# Substitutions in a minibinder against a Chryseobacterium RepL domain protein

The target is a plasmid replication protein RepL domain-containing protein from an unclassified Chryseobacterium.

Target sequence: MENKKIYQTETKTIIDHQTGEIIQTEHNQKGFVEKEPDYVKLYLQDIARLNNLPPSASSLMTLIIRSMGYNNLFFAFKPLKEMFCEELKMPMNTLNKQIDNLRKANILLPIPNKRGCYLVDPNLFARGSWNDIKQLRLIIDYNIDGSRNLSSNAPQQLKQLSFGF

Starting binder sequence: GKEVKYLLEVIEFPSGDGKETNTAEVYIRKKGDEVDILVRVYPKGKPPKHPPPKPPKPPKGEKVVFPQLENANVNWQELAKIIEEALKQLQ

The predicted pose of the binder on its target:
Amino acid sequence: MENKKIYQTETKTIIDHQTGEIIQTEHNQKGFVEKEPDYVKLYLQDIARLNNLPPSASSLMTLIIRSMGYNNLFFAFKPLKEMFCEELKMPMNTLNKQIDNLRKANILLPIPNKRGCYLVDPNLFARGSWNDIKQLRLIIDYNIDGSRNLSSNAPQQLKQLSFGF
Amino acid sequence: GKEVKYLLEVIEFPSGDGKETNTAEVYIRKKGDEVDILVRVYPKGKPPKHPPPKPPKPPKGEKVVFPQLENANVNWQELAKIIEEALKQLQ
Repeated sequence: MENKKIYQTETKTIIDHQTGEIIQTEHNQKGFVEKEPDYVKLYLQDIARLNNLPPSASSLMTLIIRSMGYNNLFFAFKPLKEMFCEELKMPMNTLNKQIDNLRKANILLPIPNKRGCYLVDPNLFARGSWNDIKQLRLIIDYNIDGSRNLSSNAPQQLKQLSFGF
Repeated sequence: GKEVKYLLEVIEFPSGDGKETNTAEVYIRKKGDEVDILVRVYPKGKPPKHPPPKPPKPPKGEKVVFPQLENANVNWQELAKIIEEALKQLQ
């Protein structure tokens, strides 16, 4: 089987106005285009940020990258964290400390008012299409000191860009 | 100069916890300012059974692509060093 084409889709996100939750993404097929391979992407502009990652956080980062969605969302819920603890041979309190280290390094950007929910910084790692990742980068606040964060509007902005949950 | 340059390296490096060894296959394609890197990472002695993916196409911007992460505990600091050194060989 050679390179197969898929119907190109256009993504529209529906947001619940009362809760700010992303409800559904609707796809509209526009025609056949060559499908981009399903890879995890690392961007060279930020690659130096990996140099100071401690070993246990590096192992955790591998698991996070494998489990995140195409919208770079990572949900650190207890069942998933228990599976990570088992795989890494790591106590839960140590795992939570390593998640916090990734947050302090601006690799995991906490989603305001959504406990345990993070955006993996799309300037470093990405899974989705180039266009989707470009839009995700636009919702990040880039501070003068080099830190990065999501504003209180981020849940609404994420719902406008992609299907969550 | 718009010639296309290719580099393939096979390098062993420690796992994330340092207890095992991983193999990195690093494929670099460079055409002027366009740099695409495909990296396969797997535990030493356990190469993927499927053939390597096709070489990456030149996308907008520079990126490294990892199709084979589910079977490896990656030491990201060491892998970043490997990628940076490989890019220096191509200038």

All structures and changes in binding described here are computed predictions, and none has been measured.

## 1. Val64Ile

Val64Ile, in the binder's fourth strand, has a negative predicted effect, so the starting design remains the baseline. Val64 forms a backbone hydrogen bond with target Leu42 and sits against target Leu42 and Leu44. The isoleucine variant cannot be placed reliably on the target. Its extra methyl group may crowd the paired strands.

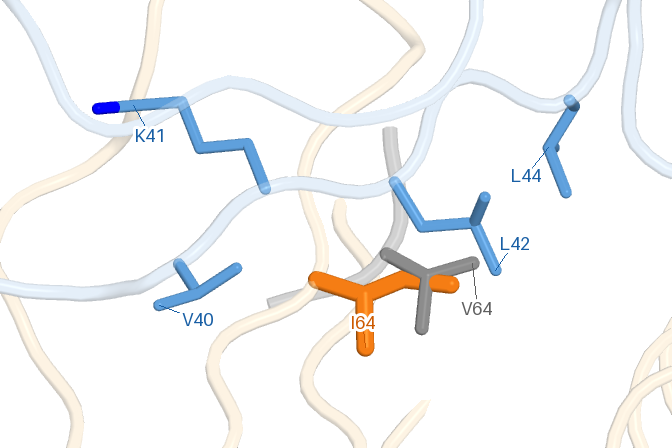
Val64Ile laid onto the earlier pose, with the old side chain gray, the new one orange, and target Val40, Lys41, Leu42 and Leu44 blue. Each close-up shows one of several predicted models, with close polar atoms joined by dashes; only those that persist from model to model count as bonds in the text.

## 2. Val10Ile

With Val10Ile in its first strand, the binder is predicted to bind more tightly and becomes the baseline. Neither side chain keeps a contact with the target. Elsewhere, binder Val65 now meets target Leu42, and the backbone of binder Ala72 hydrogen-bonds to target Arg66. The benefit is presumably indirect, perhaps through better filling of the binder's own core.

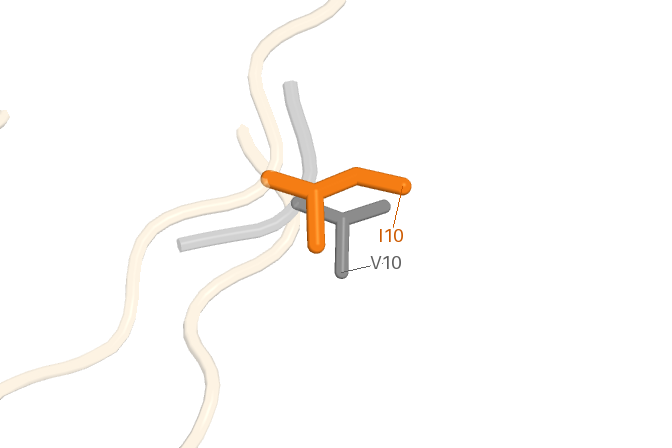
Val10Ile, with no target residue near enough to draw.

## 3. Pro52Gln

The loop substitution Pro52Gln has a negative predicted effect and is dropped. Pro52 has no lasting target contact, and glutamine only grazes target Glu10. The binder shifts, bringing its Ala80 against target Ile47 but losing the hydrogen bond from its Ala72 to target Arg66. Proline restricts the backbone, so it may be holding this loop in a useful shape.

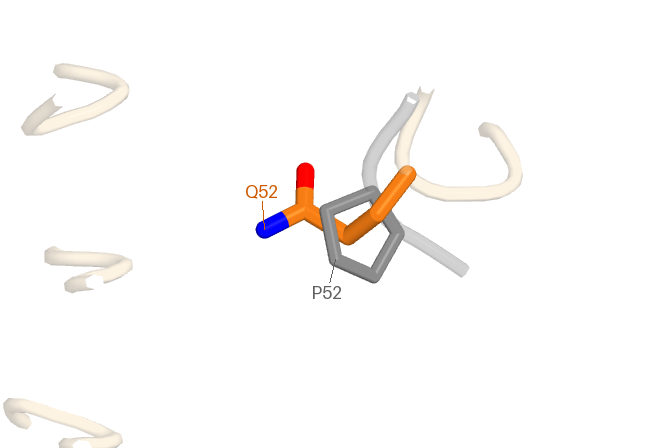
Pro52Gln, with the old binder laid onto the new pose and no target residue in range.

## 4. Glu70Tyr

Glu70Tyr, in the loop after the fourth strand, gives a design predicted to bind far more tightly, and it is carried forward. The glutamate has no consistent partner, whereas tyrosine hydrogen-bonds to target Glu36 and lies against target Glu36 and Pro37. As the pose shifts, binder His50 meets target Glu34 and binder Ala80 meets target Ile47. A neutral ring with a hydroxyl donor plausibly suits this acidic stretch better than another negative charge.

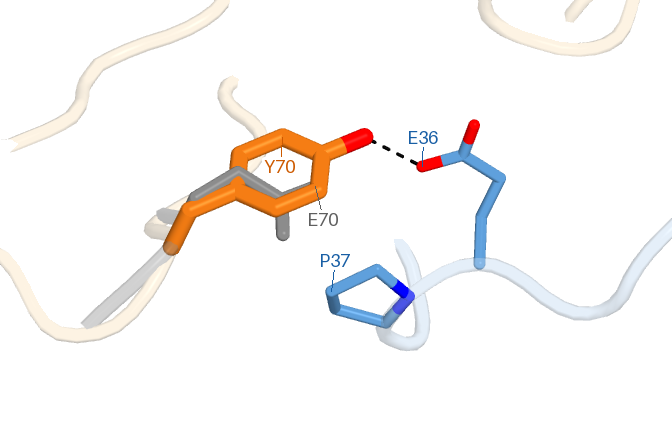
Glu70Tyr in the new pose, beside target Glu36 and Pro37.

## 5. Tyr27Leu

The predicted effect of Tyr27Leu, in the second strand, is negative, and the baseline keeps tyrosine. Tyr27 rests against target Ile22, while leucine maintains no target contact. Although leucine is hydrophobic, it probably lacks the reach and broad face of the ring.

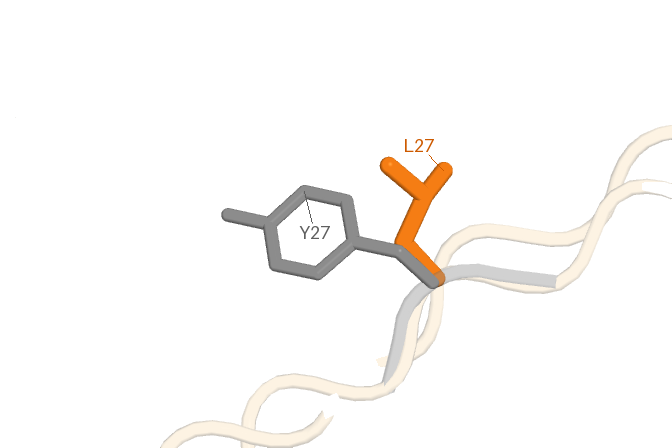
Tyr27Leu in the new pose, with no target residue close enough to show.

## 6. Leu90Val

Leu90Val, near the end of the binder's helix, has a strongly negative predicted effect and is discarded. Leu90 contacts target Glu10, and with valine no dependable complex emerges. Valine is shorter and, being branched at the beta carbon, less suited to a helix. Either could matter, though the contact alone hardly explains so large a loss.

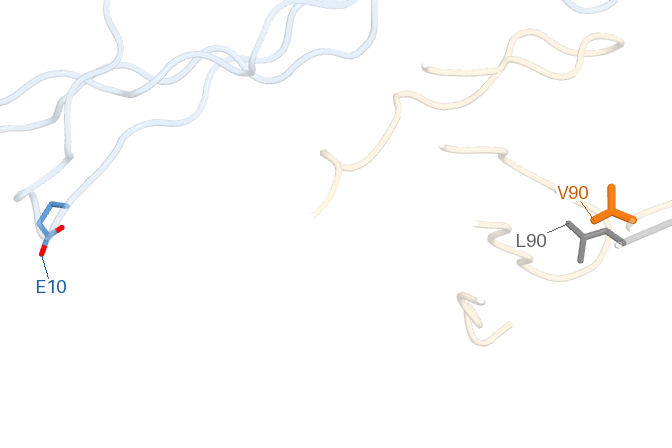
Leu90Val next to target Glu10.

## 7. Glu12Leu, Lys63Trp and Ile83Trp

A variant combining Glu12Leu, Lys63Trp and Ile83Trp is predicted to bind far more weakly, so none is kept. In the baseline, Glu12 in the binder's first strand pairs its backbone with target Lys4 and touches target Ile6. Binder Lys63, in a loop, pairs with target Leu44, and Ile83 in the binder's helix meets target Ile47.

The variant has no trustworthy placement. The bulky tryptophans may not fit, but this step cannot separate the substitutions.

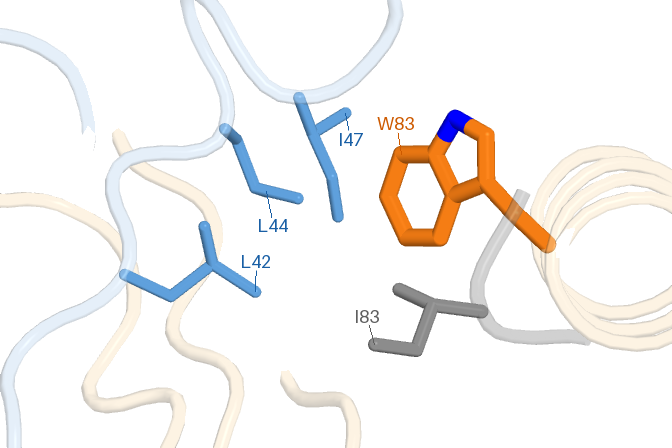
Ile83Trp laid onto the earlier pose, with target Leu42, Leu44 and Ile47.

## 8. Lys49Tyr, Phe66Tyr and Pro67Ile

Together, Lys49Tyr, Phe66Tyr and Pro67Ile have a strongly positive predicted effect, and all enter the baseline. Loop position 49 has no stable target contact before or after. In the fourth strand, Tyr66 keeps phenylalanine's contacts with target Tyr39 and Lys41 but loses target Trp130. Ile67 retains proline's contact with target Leu42 and adds both packing and a backbone hydrogen bond with target Val40.

The pose shifts too. Binder Glu62 reaches target Trp130, while binder Ile37, His50 and Pro58 draw away from target Leu44, Glu34 and Trp130, respectively. Proline has no amide hydrogen to donate, so replacing it plausibly improves strand pairing, although Pro67Ile is not tested alone.

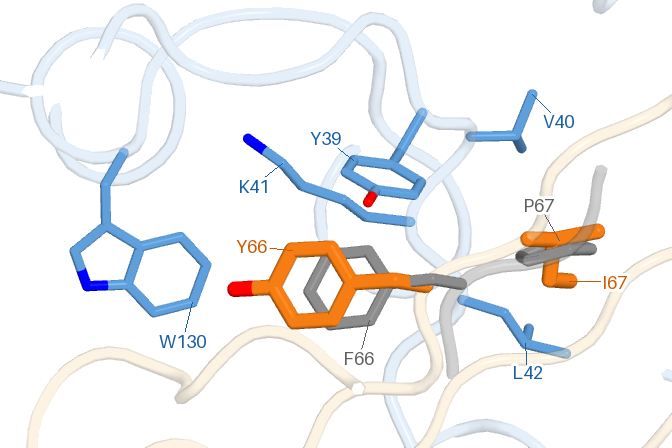
Phe66Tyr and Pro67Ile with target Tyr39, Val40, Lys41, Leu42 and Trp130.

## 9. Glu84Gln

Glu84Gln, in the helix, leaves predicted binding essentially unchanged, and the baseline stays. Both side chains lie against target Ile47, and glutamine adds a hydrogen bond to target Asn51. The charge seems unimportant here, and the new bond may merely replace one with water.

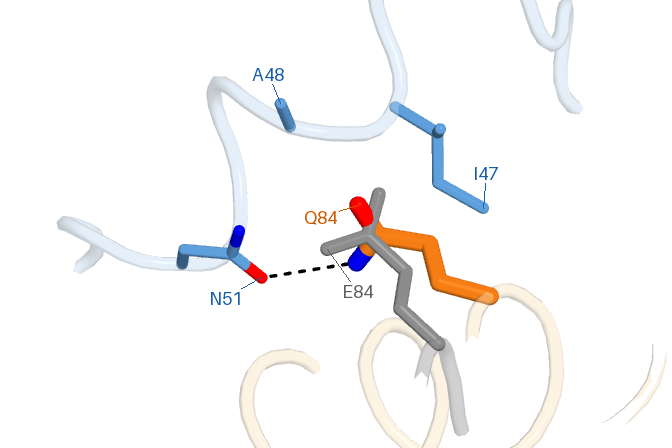
Glu84Gln near target Ile47, Ala48 and Asn51.

## 10. Lys63Ile

Lys63Ile, just before the fourth strand, is predicted to bind much more weakly and is rejected. Either residue touches target Leu44 and forms a backbone hydrogen bond with it. Binder Val65, however, loses target Leu44, while binder Pro53 and Pro55 move against target Tyr39. The local contacts do not explain the loss, though a branched side chain might disturb the neighboring strand.

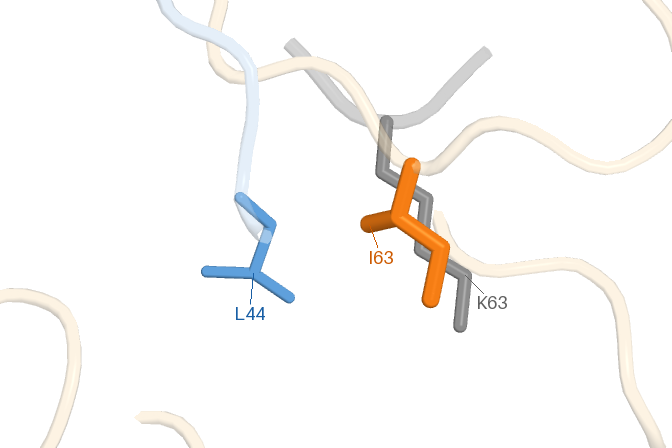
Lys63Ile beside target Leu44.

## 11. Tyr66Phe

The reversal Tyr66Phe has a neutral predicted effect, so tyrosine stays. Both rings contact target Tyr39 and Lys41. Target Trp130 now meets binder Phe66 and Val64 in place of binder Glu62. The hydroxyl looks dispensable, which suggests that the gain in step 8 comes from one or both of the other substitutions.

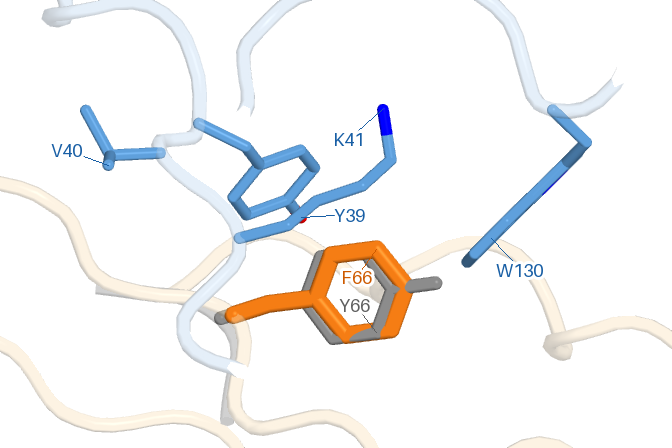
Tyr66Phe among target Tyr39, Val40, Lys41 and Trp130.

## 12. Ile37Val

For Ile37Val, in the third strand, the predicted effect is strongly negative, and isoleucine is retained. Ile37 only brushes target Leu44, and valine loses even that. The binder repositions: its Glu62 leaves target Trp130 and its Val64 leaves target Lys41, while its loop prolines find target Tyr39 and Trp130. So large a response to one methyl group suggests that Ile37 supports the binder's shape behind the interface.

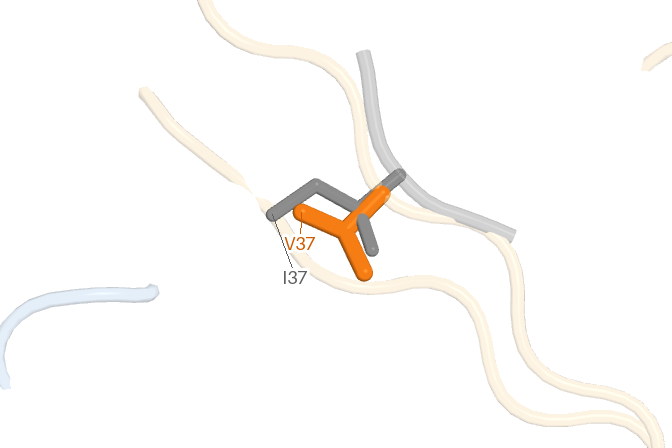
Ile37Val in the new pose, with no target residue within drawing distance.

## 13. Pro56Asn, Lys63Ile and Ala80Phe

With Pro56Asn, Lys63Ile and Ala80Phe, the design is predicted to bind far more weakly, leaving the baseline as it is. Loop position 56 trades contact with target Tyr39 for a glancing touch on target Trp130. Position 63 still pairs with target Leu44. In the helix, Phe80 adds target Leu42 to alanine's contacts with target Ile47 and Leu50.

In the shifted pose, binder Trp76 loses target Leu50 and binder Gln77 loses its hydrogen bond to the backbone of target Asn51. The phenyl ring may displace the helix, but Lys63Ile is very damaging alone, so the other substitutions cannot be judged.

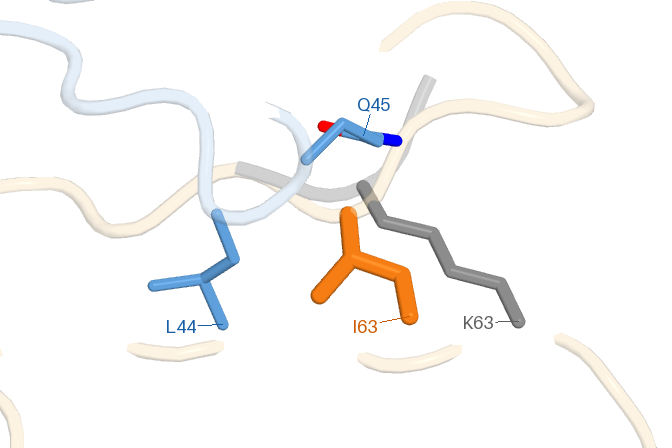
Lys63Ile in the new pose, with target Leu44 and Gln45.

## 14. Ile67Phe

Ile67Phe, in the fourth strand, has a strongly negative predicted effect and is not kept. Phenylalanine preserves the backbone hydrogen bond and packing with target Val40 but loses target Leu42. New contacts from binder Leu69 to target Arg66, and from binder Trp76 to target Ser58 and Thr62, do not compensate. A backbone donor is apparently not enough, and isoleucine's compact, branched shape probably fits these aliphatic neighbors better than a flat ring.

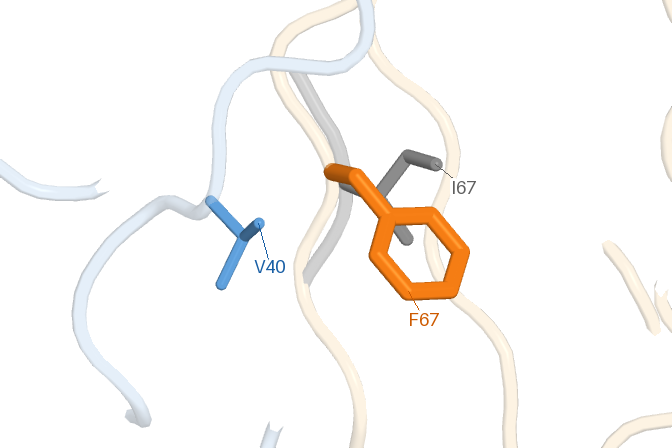
Ile67Phe in the new pose, against target Val40.

## 15. Ile83Val

Ile83Val makes no appreciable difference to predicted binding, and the baseline keeps isoleucine. From the helix, valine still reaches target Ile47, so the extra methyl group appears to contribute little.

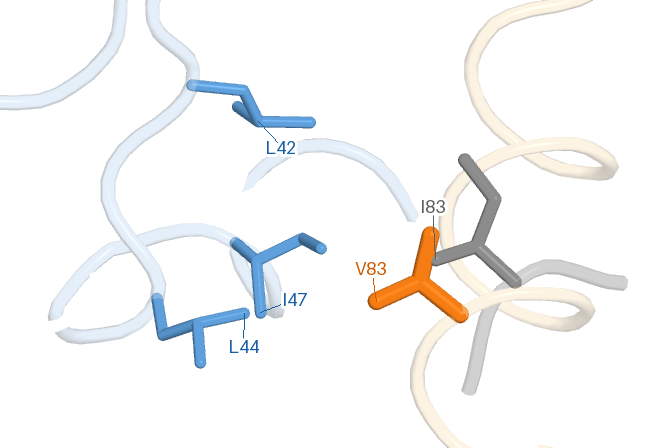
Ile83Val with target Leu42, Leu44 and Ile47.

## 16. Ala72Arg

Ala72Arg, in the loop leading into the helix, is predicted to bind much more weakly and is set aside. Ala72 hydrogen-bonds through its backbone to target Arg66, while the variant's binding mode is uncertain. A long, positive side chain could crowd the loop or repel the target's arginine.

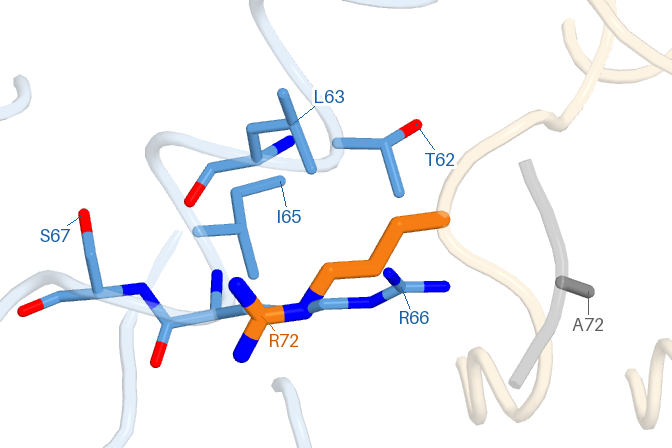
Ala72Arg laid onto the earlier pose, with target Thr62, Leu63, Ile65, Arg66 and Ser67.

## 17. Ile83Thr

The predicted effect of Ile83Thr is negative, so isoleucine again stays. Its contact with target Ile47 gives way to marginal ones with target Leu42 and Ile47, although binder Gln77 gains a hydrogen bond to the backbone of target Leu53. Threonine is about the size of the tolerated valine, which points to polarity as the likely problem: a hydroxyl gains little among hydrocarbon side chains.

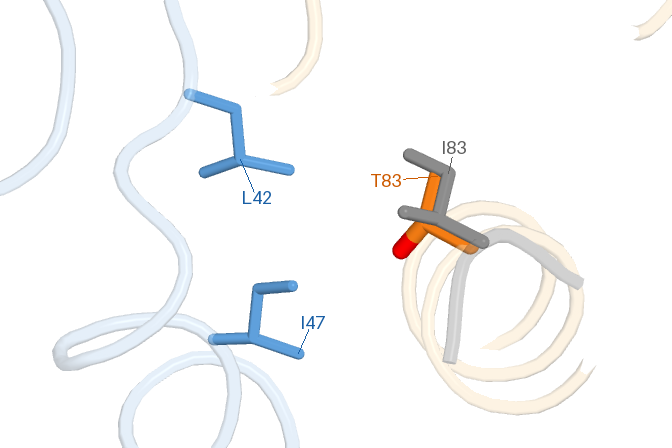
Ile83Thr in the new pose, near target Leu42 and Ile47.

## 18. Glu62Arg, Tyr66Glu and Leu87Trp

Combining Glu62Arg, Tyr66Glu and Leu87Trp has a strongly negative predicted effect, and the baseline stands. In the binder's loop, Glu62 touches target Trp130 and forms a salt bridge with target Arg137, both of which arginine gives up for target Tyr43. In the strand, Glu66 keeps target Tyr39 but loses target Lys41. In the helix, Trp87 meets target Leu44 as leucine does.

Elsewhere, some contacts are gained, but binder Leu38 and Pro56 leave target Tyr39. Charge reversal and loss of the ring are both plausible causes, and neither is isolated.

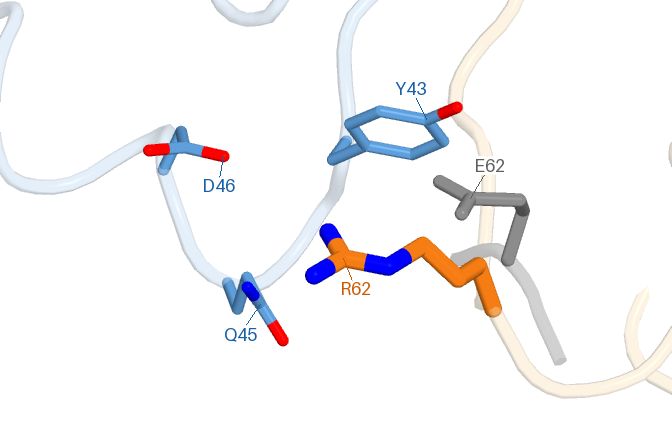
Glu62Arg in the new pose, with target Tyr43, Gln45 and Asp46.

## What this target wants from a binder

The best design is the baseline from step 8, carrying Val10Ile, Lys49Tyr, Phe66Tyr, Pro67Ile and Glu70Tyr. It is predicted to bind far more tightly than the starting design, and its interface is modelled with confidence.

Final binder sequence: GKEVKYLLEIIEFPSGDGKETNTAEVYIRKKGDEVDILVRVYPKGKPPYHPPPKPPKPPKGEKVVYIQLYNANVNWQELAKIIEEALKQLQ

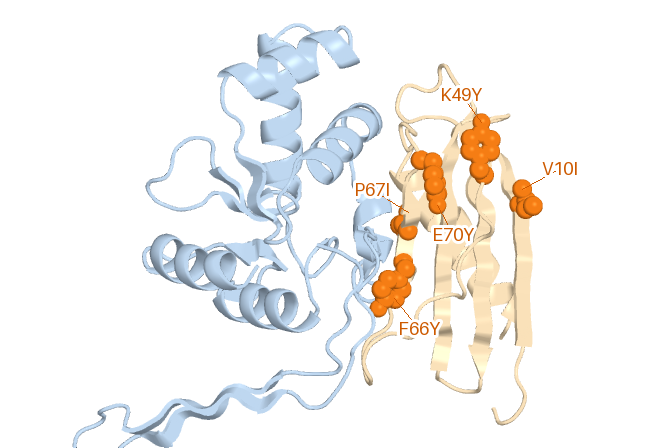
The whole final complex, with the target pale blue, the binder pale orange and the side chains that differ from the start as orange spheres.

The predictions favor a binder that pairs with the target's strand, through backbone hydrogen bonds from binder Lys63, Val65 and Ile67 to target Leu44, Leu42 and Val40, respectively. They prefer lysine at binder position 63 and isoleucine at 67, and accept either tyrosine or phenylalanine at 66. Nearby, binder Glu62 supplies an acidic partner for target Arg137. Tyrosine is strongly favored over glutamate at 70, although its contacts from step 4 are not among those of the final interface.

The binder's helix covers a hydrophobic patch. Its Trp76 sits among target Leu50, Met61, Ile65 and Phe125 and hydrogen-bonds to target Thr62, though no substitution tests it. Binder Ala80, Ile83 and Leu87 cover target Leu44, Ile47 and Leu50, with isoleucine or valine serving at 83. Binder Ile10 and Ile37 are favored despite little or no direct contact.

The predictions argue against a polar residue at binder position 83, phenylalanine at 67, arginine at 72, and isoleucine at 63 or, in the starting design, at 64. They also disfavor replacing binder Pro52 with glutamine or shortening binder Tyr27, Ile37 or Leu90.